# Recognizing a helical face of a bacterial ABM domain

The target was a bacterial ABM domain-containing protein, possibly represented here by just one of its domains. Its binding site lay mostly on helices, with neighboring strands adding to the surface.

Target sequence: MEERITIACYKPKSGKAEALRQLMKTHLPTLKEQKLVTERASIMMEAKDGTILEVFEWKSQAAIDQAHSNPAVLKMWEKFGEVCEYIPIGKVEEAADLFSGFTPFI

The starting binder, an 88-residue miniprotein: LKDVSEEEFERILAKVKRILSEHEEFREAVREADEYTVKHIEGPWYFAMLRNAKTGRPIKASAKLDENGNIKVLIVWWGPGPDAVIRV

Predicted starting complex, target first:
């Protein structure tokens, strides 16, 4: 209905995998604190090349738009830019498998 | 989002265009754009949008300016989250 589910893929930059893992722990909590996402639990997983995938639910398209003008979110995404690149899910090798399998990320 | 002065509009837009044009994935969208928005978000952060009014999909950016008015970080997006974070 209004909700939008996103699959975001974070490919760590060279030498930044641990830094990315620490930042991932703050991502959904920050969005939740800013009231941009629903109460639905996110699912995070790791691909064999170290890319982290996150499945989460935005409250609405308006919440997505507001995130891009929210100073707390922008400050957080600035930090992500130091440690990862965003890639489309289609470039994750496992995405081509009939049943994609990933390591749980907690 | 708040309006910006005409001088700020032109200056920020020019810098955004230049940075985006340096990246192959955004170059054509910048070249084809004929409609522009620049707004102030908060503190050092500004919003910019470039679009071709006829063909539709905008390219959007959140720009963080330094104390001299130069862009330090440009977060670029087409979809629900960042498609690029460019550090200048």
């Amino acid at each position: 209905m209004e909700e939008r589910i996103t699959i975001a893929c974070y490919k760590p930059k060279s030498g930044k995998a641990e830094a990315l893992r620490q930042l991932m722990k703050t991502h959904l909590p920050t969005l939740k604190e800013q009231k941009l996402v629903t109460e639905r639990a996110s699912i995070m997983m790791e691909a064999k090349d170290g890319t982290i995938l996150e499945v989460f639910e935005w409250k609405s398209q308006a919440a997505i738009d507001q995130a891009h003008s929210n100073p707390a979110v922008l400050k957080m995404w600035e930090k992500f830019g130091e440690v990862c690149e965003y890639i489309p899910i289609g470039k994750v090798e496992e995405a081509a498998d009939l049943f994609s399998g990933f390591t749980p990320f907690i | 989002l708040k309006d910006v002065s005409e001088e700020e509009f032109e200056r920020i837009l020019a810098k955004v265009k230049r940075i985006l044009s340096e990246h192959e994935e955004f170059r054509e969208a910048v070249r084809e754009a004929d409609e522009y928005t620049v707004k102030h978000i908060e503190g050092p952060w500004y919003f910019a949008m470039l679009r071709n009014a006829k063909t539709g999909r905008p390219i959007k950016a959140s720009a963080k300016l330094d104390e001299n008015g130069n862009i330090k970080v440009l977060i670029v997006w087409w979809g629900p989250g960042p498609d690029a974070v460019i550090r200048v």

Every binding verdict here was computed from predicted structures, and nothing was measured. Each step altered the working design, the best one so far, and was judged against it.

## The binder's sheet and adjoining loops

The first step put proline in place of the binder's Ile41, which rested on target Ser69 from the first strand. With this change, the binder likely ranked below the working design in predicted binding. Proline still met Ser69, so the cost may have lain in the strand itself, since proline cannot donate a backbone hydrogen bond.

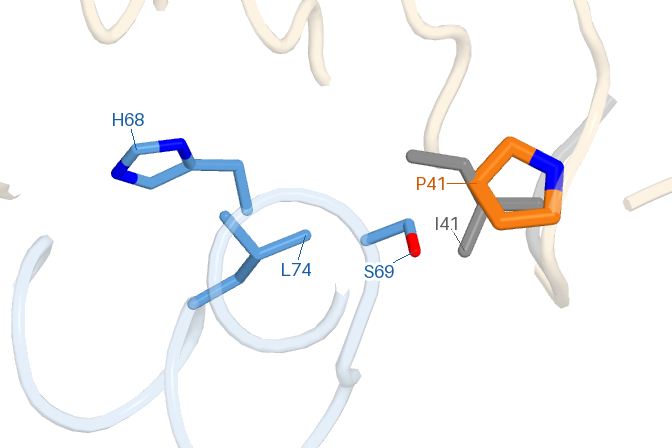
Proline in place of Ile41 near target His68, Ser69 and Leu74, with the old side chain gray, the new one orange and target residues blue. Here and below, any dashes link polar atoms that lie close in one sampled model; a bond that most other predictions lack is treated as absent in the text.

Next came glutamine in place of Pro80, a binder loop residue that lay against target Thr6 and Ile64 and hydrogen-bonded through its backbone to target His68. Computationally, this variant bound comparably to the working design, and proline stayed. Glutamine kept the Ile64 contact and hydrogen-bonded to target Gln61, apparently an even trade for the other two interactions.

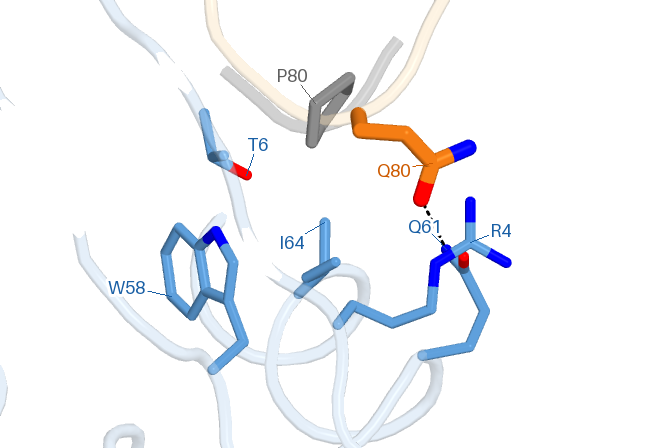
Glutamine in place of Pro80, with target Thr6, Gln61 and Ile64.

The third step combined methionine in place of the binder's Leu1, which grazed target Ser69, with valine in place of its Lys64, which lay along target Glu78 in a salt bridge. Once these changes were made, the binder was predicted to grip more loosely than the working design. Methionine settled onto Ser69, but valine, short and uncharged, hardly reached Glu78. The missing charge pair was the likelier cause, though neither change was tested alone.

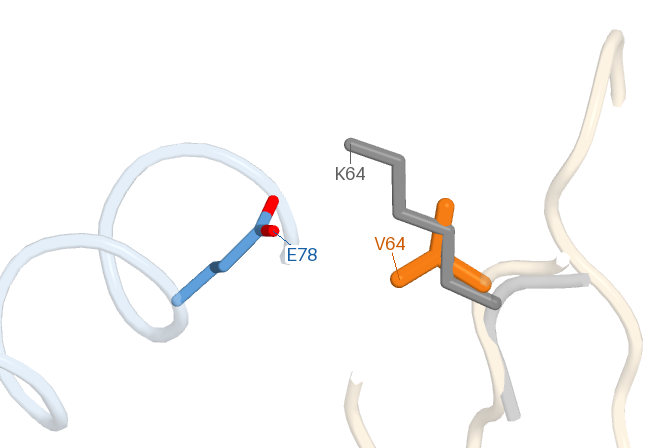
Valine in place of Lys64, with target Glu78.

Histidine in place of the binder's Ile75 came with phenylalanine in place of its Gly79. The isoleucine had nestled against target Leu74 and Trp77, while the glycine skimmed target Ile64 and His68. In the model, the pair appeared to compromise binding. Histidine kept only Trp77, phenylalanine leaned on target Gln61, and the binder shifted, exchanging several other contacts. Either a polar ring at a greasy site or added bulk in the loop could have been responsible.

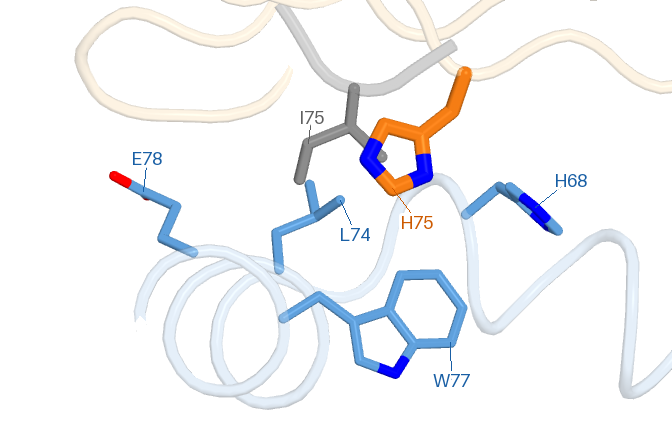
Histidine in place of Ile75, with target His68, Leu74, Trp77 and Glu78.

The fifth step tried glutamine in place of the binder's Val85, which sat on target Gly81 and Tyr86. Predicted binding stayed put, and the working design kept valine. Glutamine hydrogen-bonded to the backbone of target Trp77, perhaps offsetting lost packing, including that of binder Ile75.

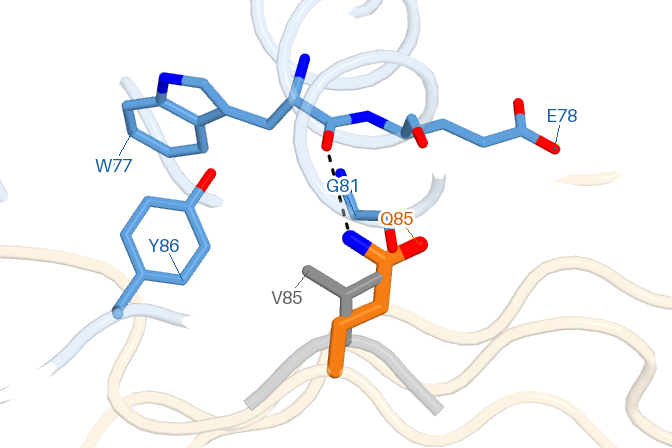
Glutamine in place of Val85, with target Trp77, Gly81 and Tyr86.

## Around the target's His68

The binder then received proline in place of Ser62 and glutamate in place of Asp83. The serine had hydrogen-bonded to the backbone of target His68 and touched target Leu74; the aspartate only brushed target Tyr86. With both changes, the binder likely ranked above the working design in predicted binding, and it took over that role. Proline pressed against His68 and Leu74, while glutamate remained peripheral and binder Leu1, Ile41 and Trp45 gained contacts. Closer nonpolar packing was a plausible reason, but the credit belonged to the pair.

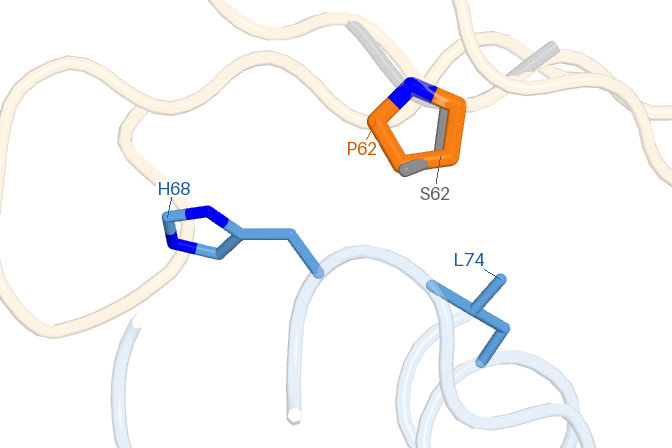
Proline in place of Ser62, with target His68 and Leu74.

The seventh step put phenylalanine in place of the binder's Trp77, which by then contacted target Ala67, His68 and Trp77. Computationally, this variant bound far more favorably than the working design and replaced it. Phenylalanine lay among target His68, Leu74 and Trp77. Binder Pro62 lost touch with His68, but the backbones of binder Gly79 and Pro80 gained hydrogen bonds to it. The smaller ring probably fitted the hydrophobic patch better and let the adjoining loop settle.

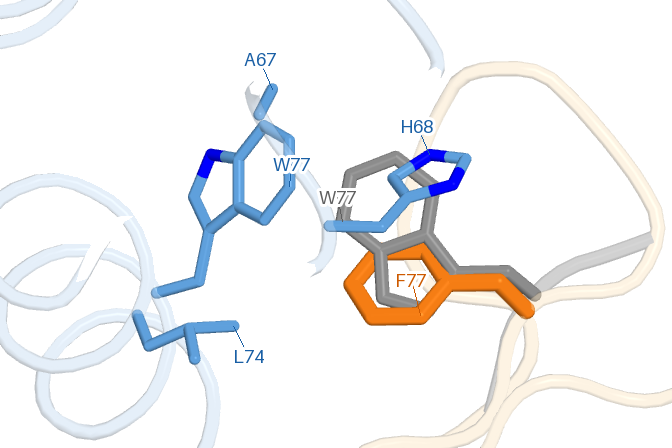
Phenylalanine in place of Trp77, with target Ala67, His68, Leu74 and Trp77.

Tyrosine in place of the binder's Pro80 followed, at a point when proline touched target Ile64 and made its backbone bond to His68. Once this change was made, the binder was expected to hold the target more loosely than the working design. Tyrosine kept both interactions, reached target Thr6 and hydrogen-bonded to target Arg4, although binder Gly79 lost its bond to His68. The contacts alone did not explain the decline.

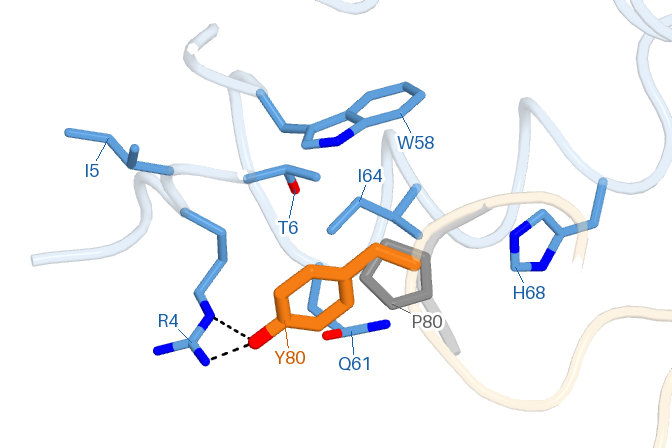
Tyrosine in place of Pro80, with target Arg4, Thr6, Ile64 and His68.

The ninth step altered the same binder loop, with asparagine in place of Pro80, still beside target Ile64 and His68, and methionine in place of Pro82, which lay on target Trp77 and Tyr86. Together they appeared to weaken modelled binding. Methionine retained both aromatic partners, but asparagine made only a hydrogen bond to target Gln61, and His68 lost its bonds from binder residues 60, 79 and 80. Removing two prolines may have left the loop too flexible.

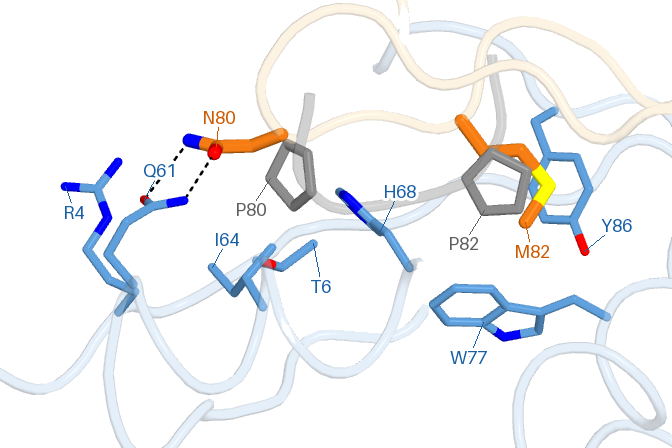
Asparagine in place of Pro80 and methionine in place of Pro82, with target Gln61, Ile64, His68, Trp77 and Tyr86.

Tyrosine in place of the binder's Phe47, which rested on target Ser69, was paired with glutamine in place of its Phe77, the ring among target His68, Leu74 and Trp77. Predicted binding went down sharply. Tyrosine only grazed His68 and Ser69; glutamine hydrogen-bonded to His68 but left Leu74 and Trp77. A small polar group was probably poor compensation for an aromatic ring, though the change at 47 may also have contributed.

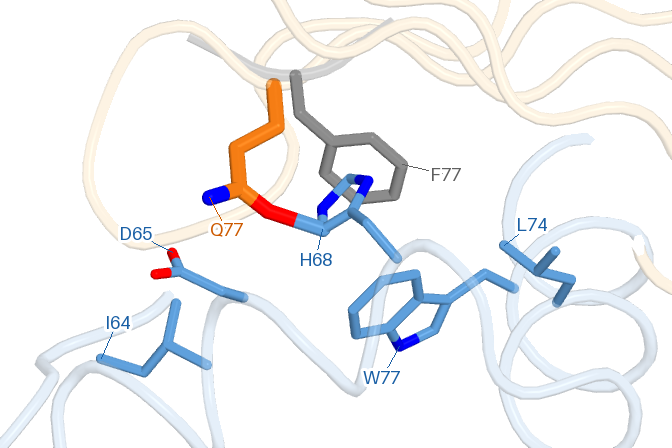
Glutamine in place of Phe77, with target His68, Leu74 and Trp77.

The eleventh step joined arginine in place of the binder's Trp78, which had no stable target contact, to tyrosine in place of its Pro80, the neighbor of target Ile64 and His68. With these changes, the binder likely ranked above the working design in predicted binding, and both were carried forward. Tyrosine lay against target Arg4 and Ile64, hydrogen-bonded to Arg4 and preserved the backbone bond to His68. Since tyrosine alone had fared worse in the same design, arginine made the difference here. It made no lasting target contact either, so its effect was presumably indirect, perhaps on loop shape.

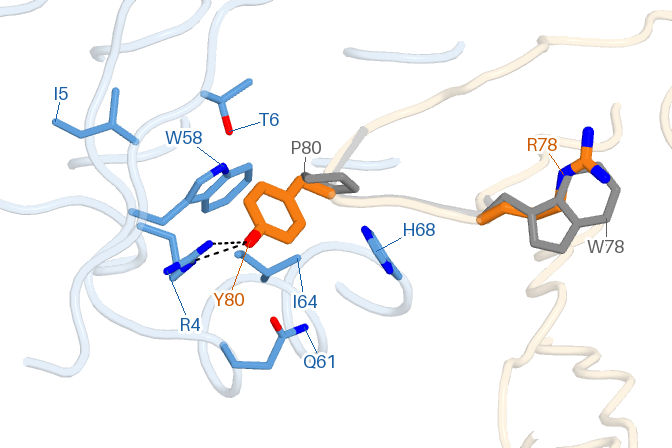
Tyrosine in place of Pro80 and arginine in place of Trp78, with target Arg4, Ile64 and His68.

## Beside the target's Trp77 and Tyr86

The next change was glutamate in place of the binder's Pro82, which lay against target Trp77 and Tyr86. Computationally, this variant bound much less favorably than the working design. Glutamate left both rings for a salt bridge with target Arg4, and contacts rearranged across the interface. The new charge pair apparently could not replace the packing and rigidity of proline.

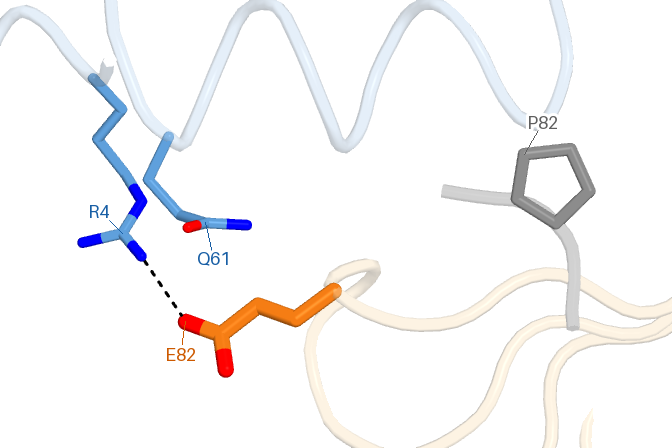
Glutamate in place of Pro82, with target Arg4 and Gln61 and the old binder laid onto the new pose.

Tyrosine in place of the binder's Pro82, still on those two rings, then accompanied valine in place of its Ile41, which touched target Ser69 and Pro71. Once both changes were made, the binder was predicted to grip far more loosely than the working design. Valine kept both partners, whereas tyrosine found no stable contact, and binder Tyr80 lost its bond to target Arg4. This suggested a disturbed loop, although valine could not be cleared.

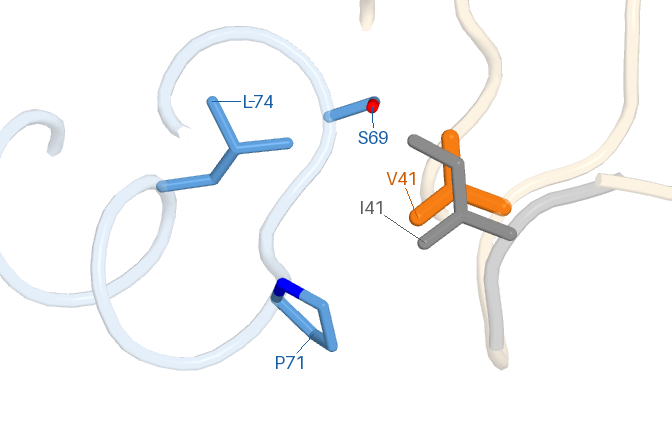
Valine in place of Ile41, with target Ser69, Pro71 and Leu74.

## Near the target's Asp65

The fourteenth step put arginine in place of the binder's Lys60, which formed a salt bridge with target Asp65 and both touched and hydrogen-bonded to target His68. In the model, the change appeared to compromise binding severely. Arginine preserved the salt bridge and packing, but His68 lost its hydrogen bonds from this position and from the backbone of binder Tyr80. Positive charge alone seemed insufficient, perhaps because arginine's broad, flat tip fitted poorly.

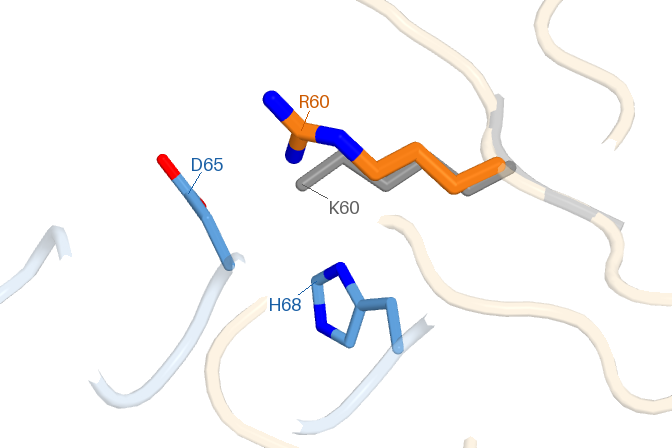
Arginine in place of Lys60, with target Asp65 and His68.

Glutamate in place of the binder's Lys60, the partner of target Asp65 and His68, was then tried with leucine in place of its Phe47, the ring on target Ser69. Predicted binding fell steeply. Glutamate hydrogen-bonded to His68 but brought a negative charge close to Asp65, and leucine scarcely reached the target. Repulsion and thinner packing may both have mattered.

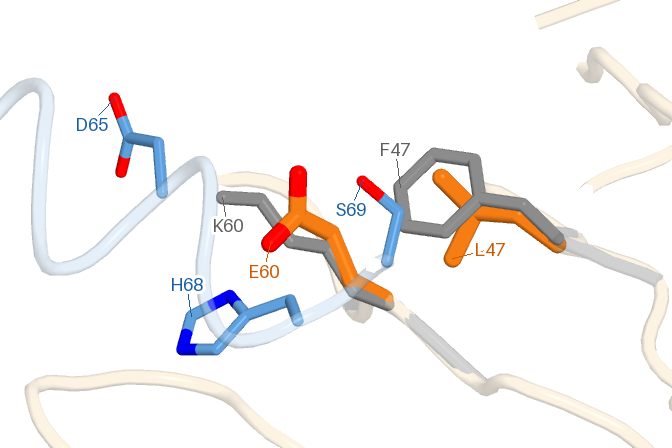
Glutamate in place of Lys60 and leucine in place of Phe47, with target Asp65, His68 and Ser69.

## Along the target's helix from Pro71 to Glu82

The sixteenth step placed proline in place of the binder's Ile75, the fourth-strand residue against target Leu74 and Trp77. With this change, the binder likely ranked far below the working design in predicted binding. The binder moved on the target, and proline ended up on target Tyr86. It probably distorted the strand as well as removing a hydrophobic anchor.

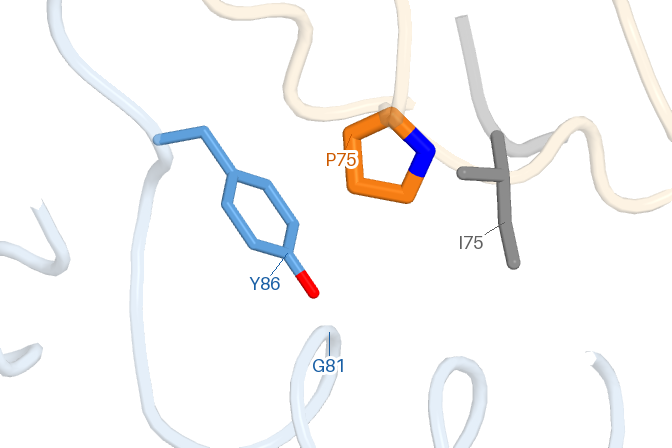
Proline in place of Ile75, with target Gly81 and Tyr86 and the old binder laid onto the new pose.

Phenylalanine in place of the binder's Glu42, which touched target Pro71, came with glycine in place of its Lys64, the salt-bridge partner of target Glu78. Computationally, this variant bound far less favorably than the working design. No reliable binding arrangement emerged, so new contacts could not be assigned. Glycine necessarily removed the charge pair and may have loosened the strand, but the share of each change remained unknown.

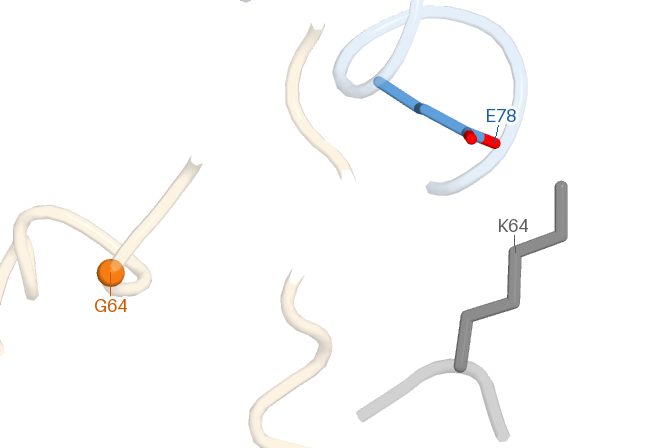
Glycine in place of Lys64, with target Glu78 and the variant laid onto the earlier design's pose.

The binder next carried alanine in place of Glu42, beside target Pro71, and alanine in place of Arg87, which paired with target Glu82. Once these changes were made, it was expected to hold less tightly than the working design. Ala42 still touched Pro71, while Ala87 lost contact with the target. The broken salt bridge was a likely contributor, though it was not isolated.

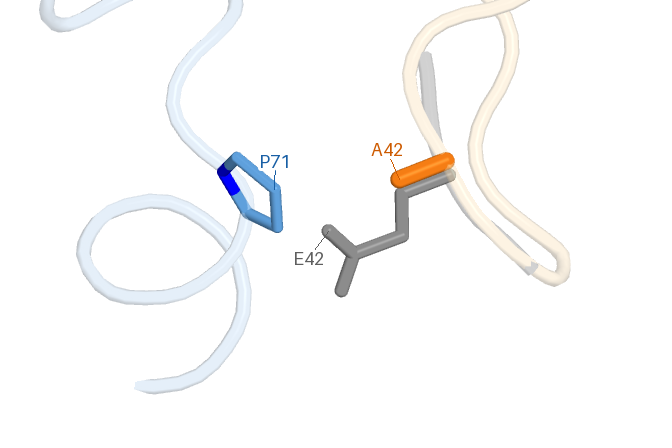
Alanine in place of Glu42, with target Pro71.

The nineteenth step tried asparagine in place of the binder's Val85, which rested on target Gly81. The change appeared to compromise predicted binding badly. Asparagine only skimmed target Cys84, Glu85 and Tyr86, and binder Ile75 and Phe77 both lost target Leu74. Glutamine had been tolerated in the starting design, so polarity alone seemed an unlikely explanation; asparagine may have been too short to make the same hydrogen bond, or less suited to a strand.

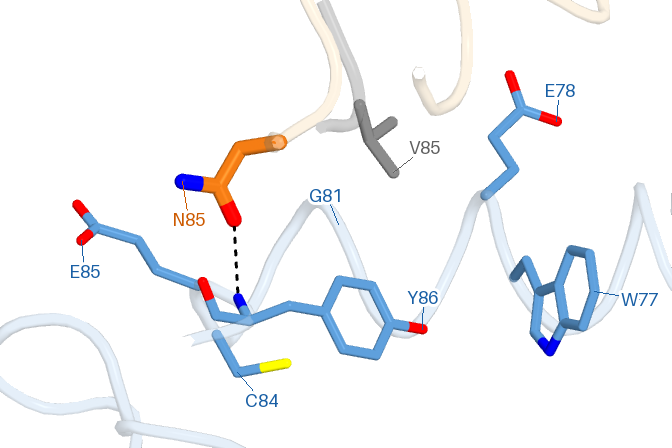
Asparagine in place of Val85, with target Gly81, Cys84, Glu85 and Tyr86.

## The interface as a whole

The best design came from the eleventh step, and carried Pro62, Phe77, Arg78, Tyr80 and Glu83 as its changes. It was predicted to bind far better than the starting design, with a confidently modelled interface.

Its sequence: LKDVSEEEFERILAKVKRILSEHEEFREAVREADEYTVKHIEGPWYFAMLRNAKTGRPIKAPAKLDENGNIKVLIVFRGYGPEAVIRV

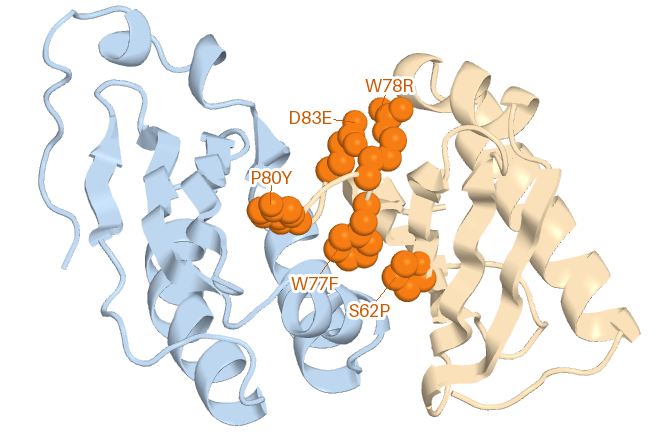
The whole final complex, with the target pale blue, the binder pale orange and side chains that differ from the start as orange spheres.

The predictions favored a hydrophobic center over target His68, Leu74 and Trp77, with phenylalanine at binder position 77, isoleucine at 75 and proline at 62, the last tested only alongside Glu83. In the binder's loop, they favored Pro82 against target Trp77 and Tyr86, and Tyr80 reaching target Arg4 only when Arg78 accompanied it. Nonpolar Ile41 and Phe47 covered target Ser69, and Val85 covered target Gly81.

Around this center, the models preferred positive binder side chains facing the target's acidic ones: Lys60 at Asp65, Lys64 at Glu78 and Arg87 at Glu82. Position 60 appeared to need lysine in particular, which also hydrogen-bonded to target His68. The predictions disfavored proline at binder strand positions 41 and 75, asparagine at 85, and variants that removed the salt bridges or traded central nonpolar packing for an isolated polar contact.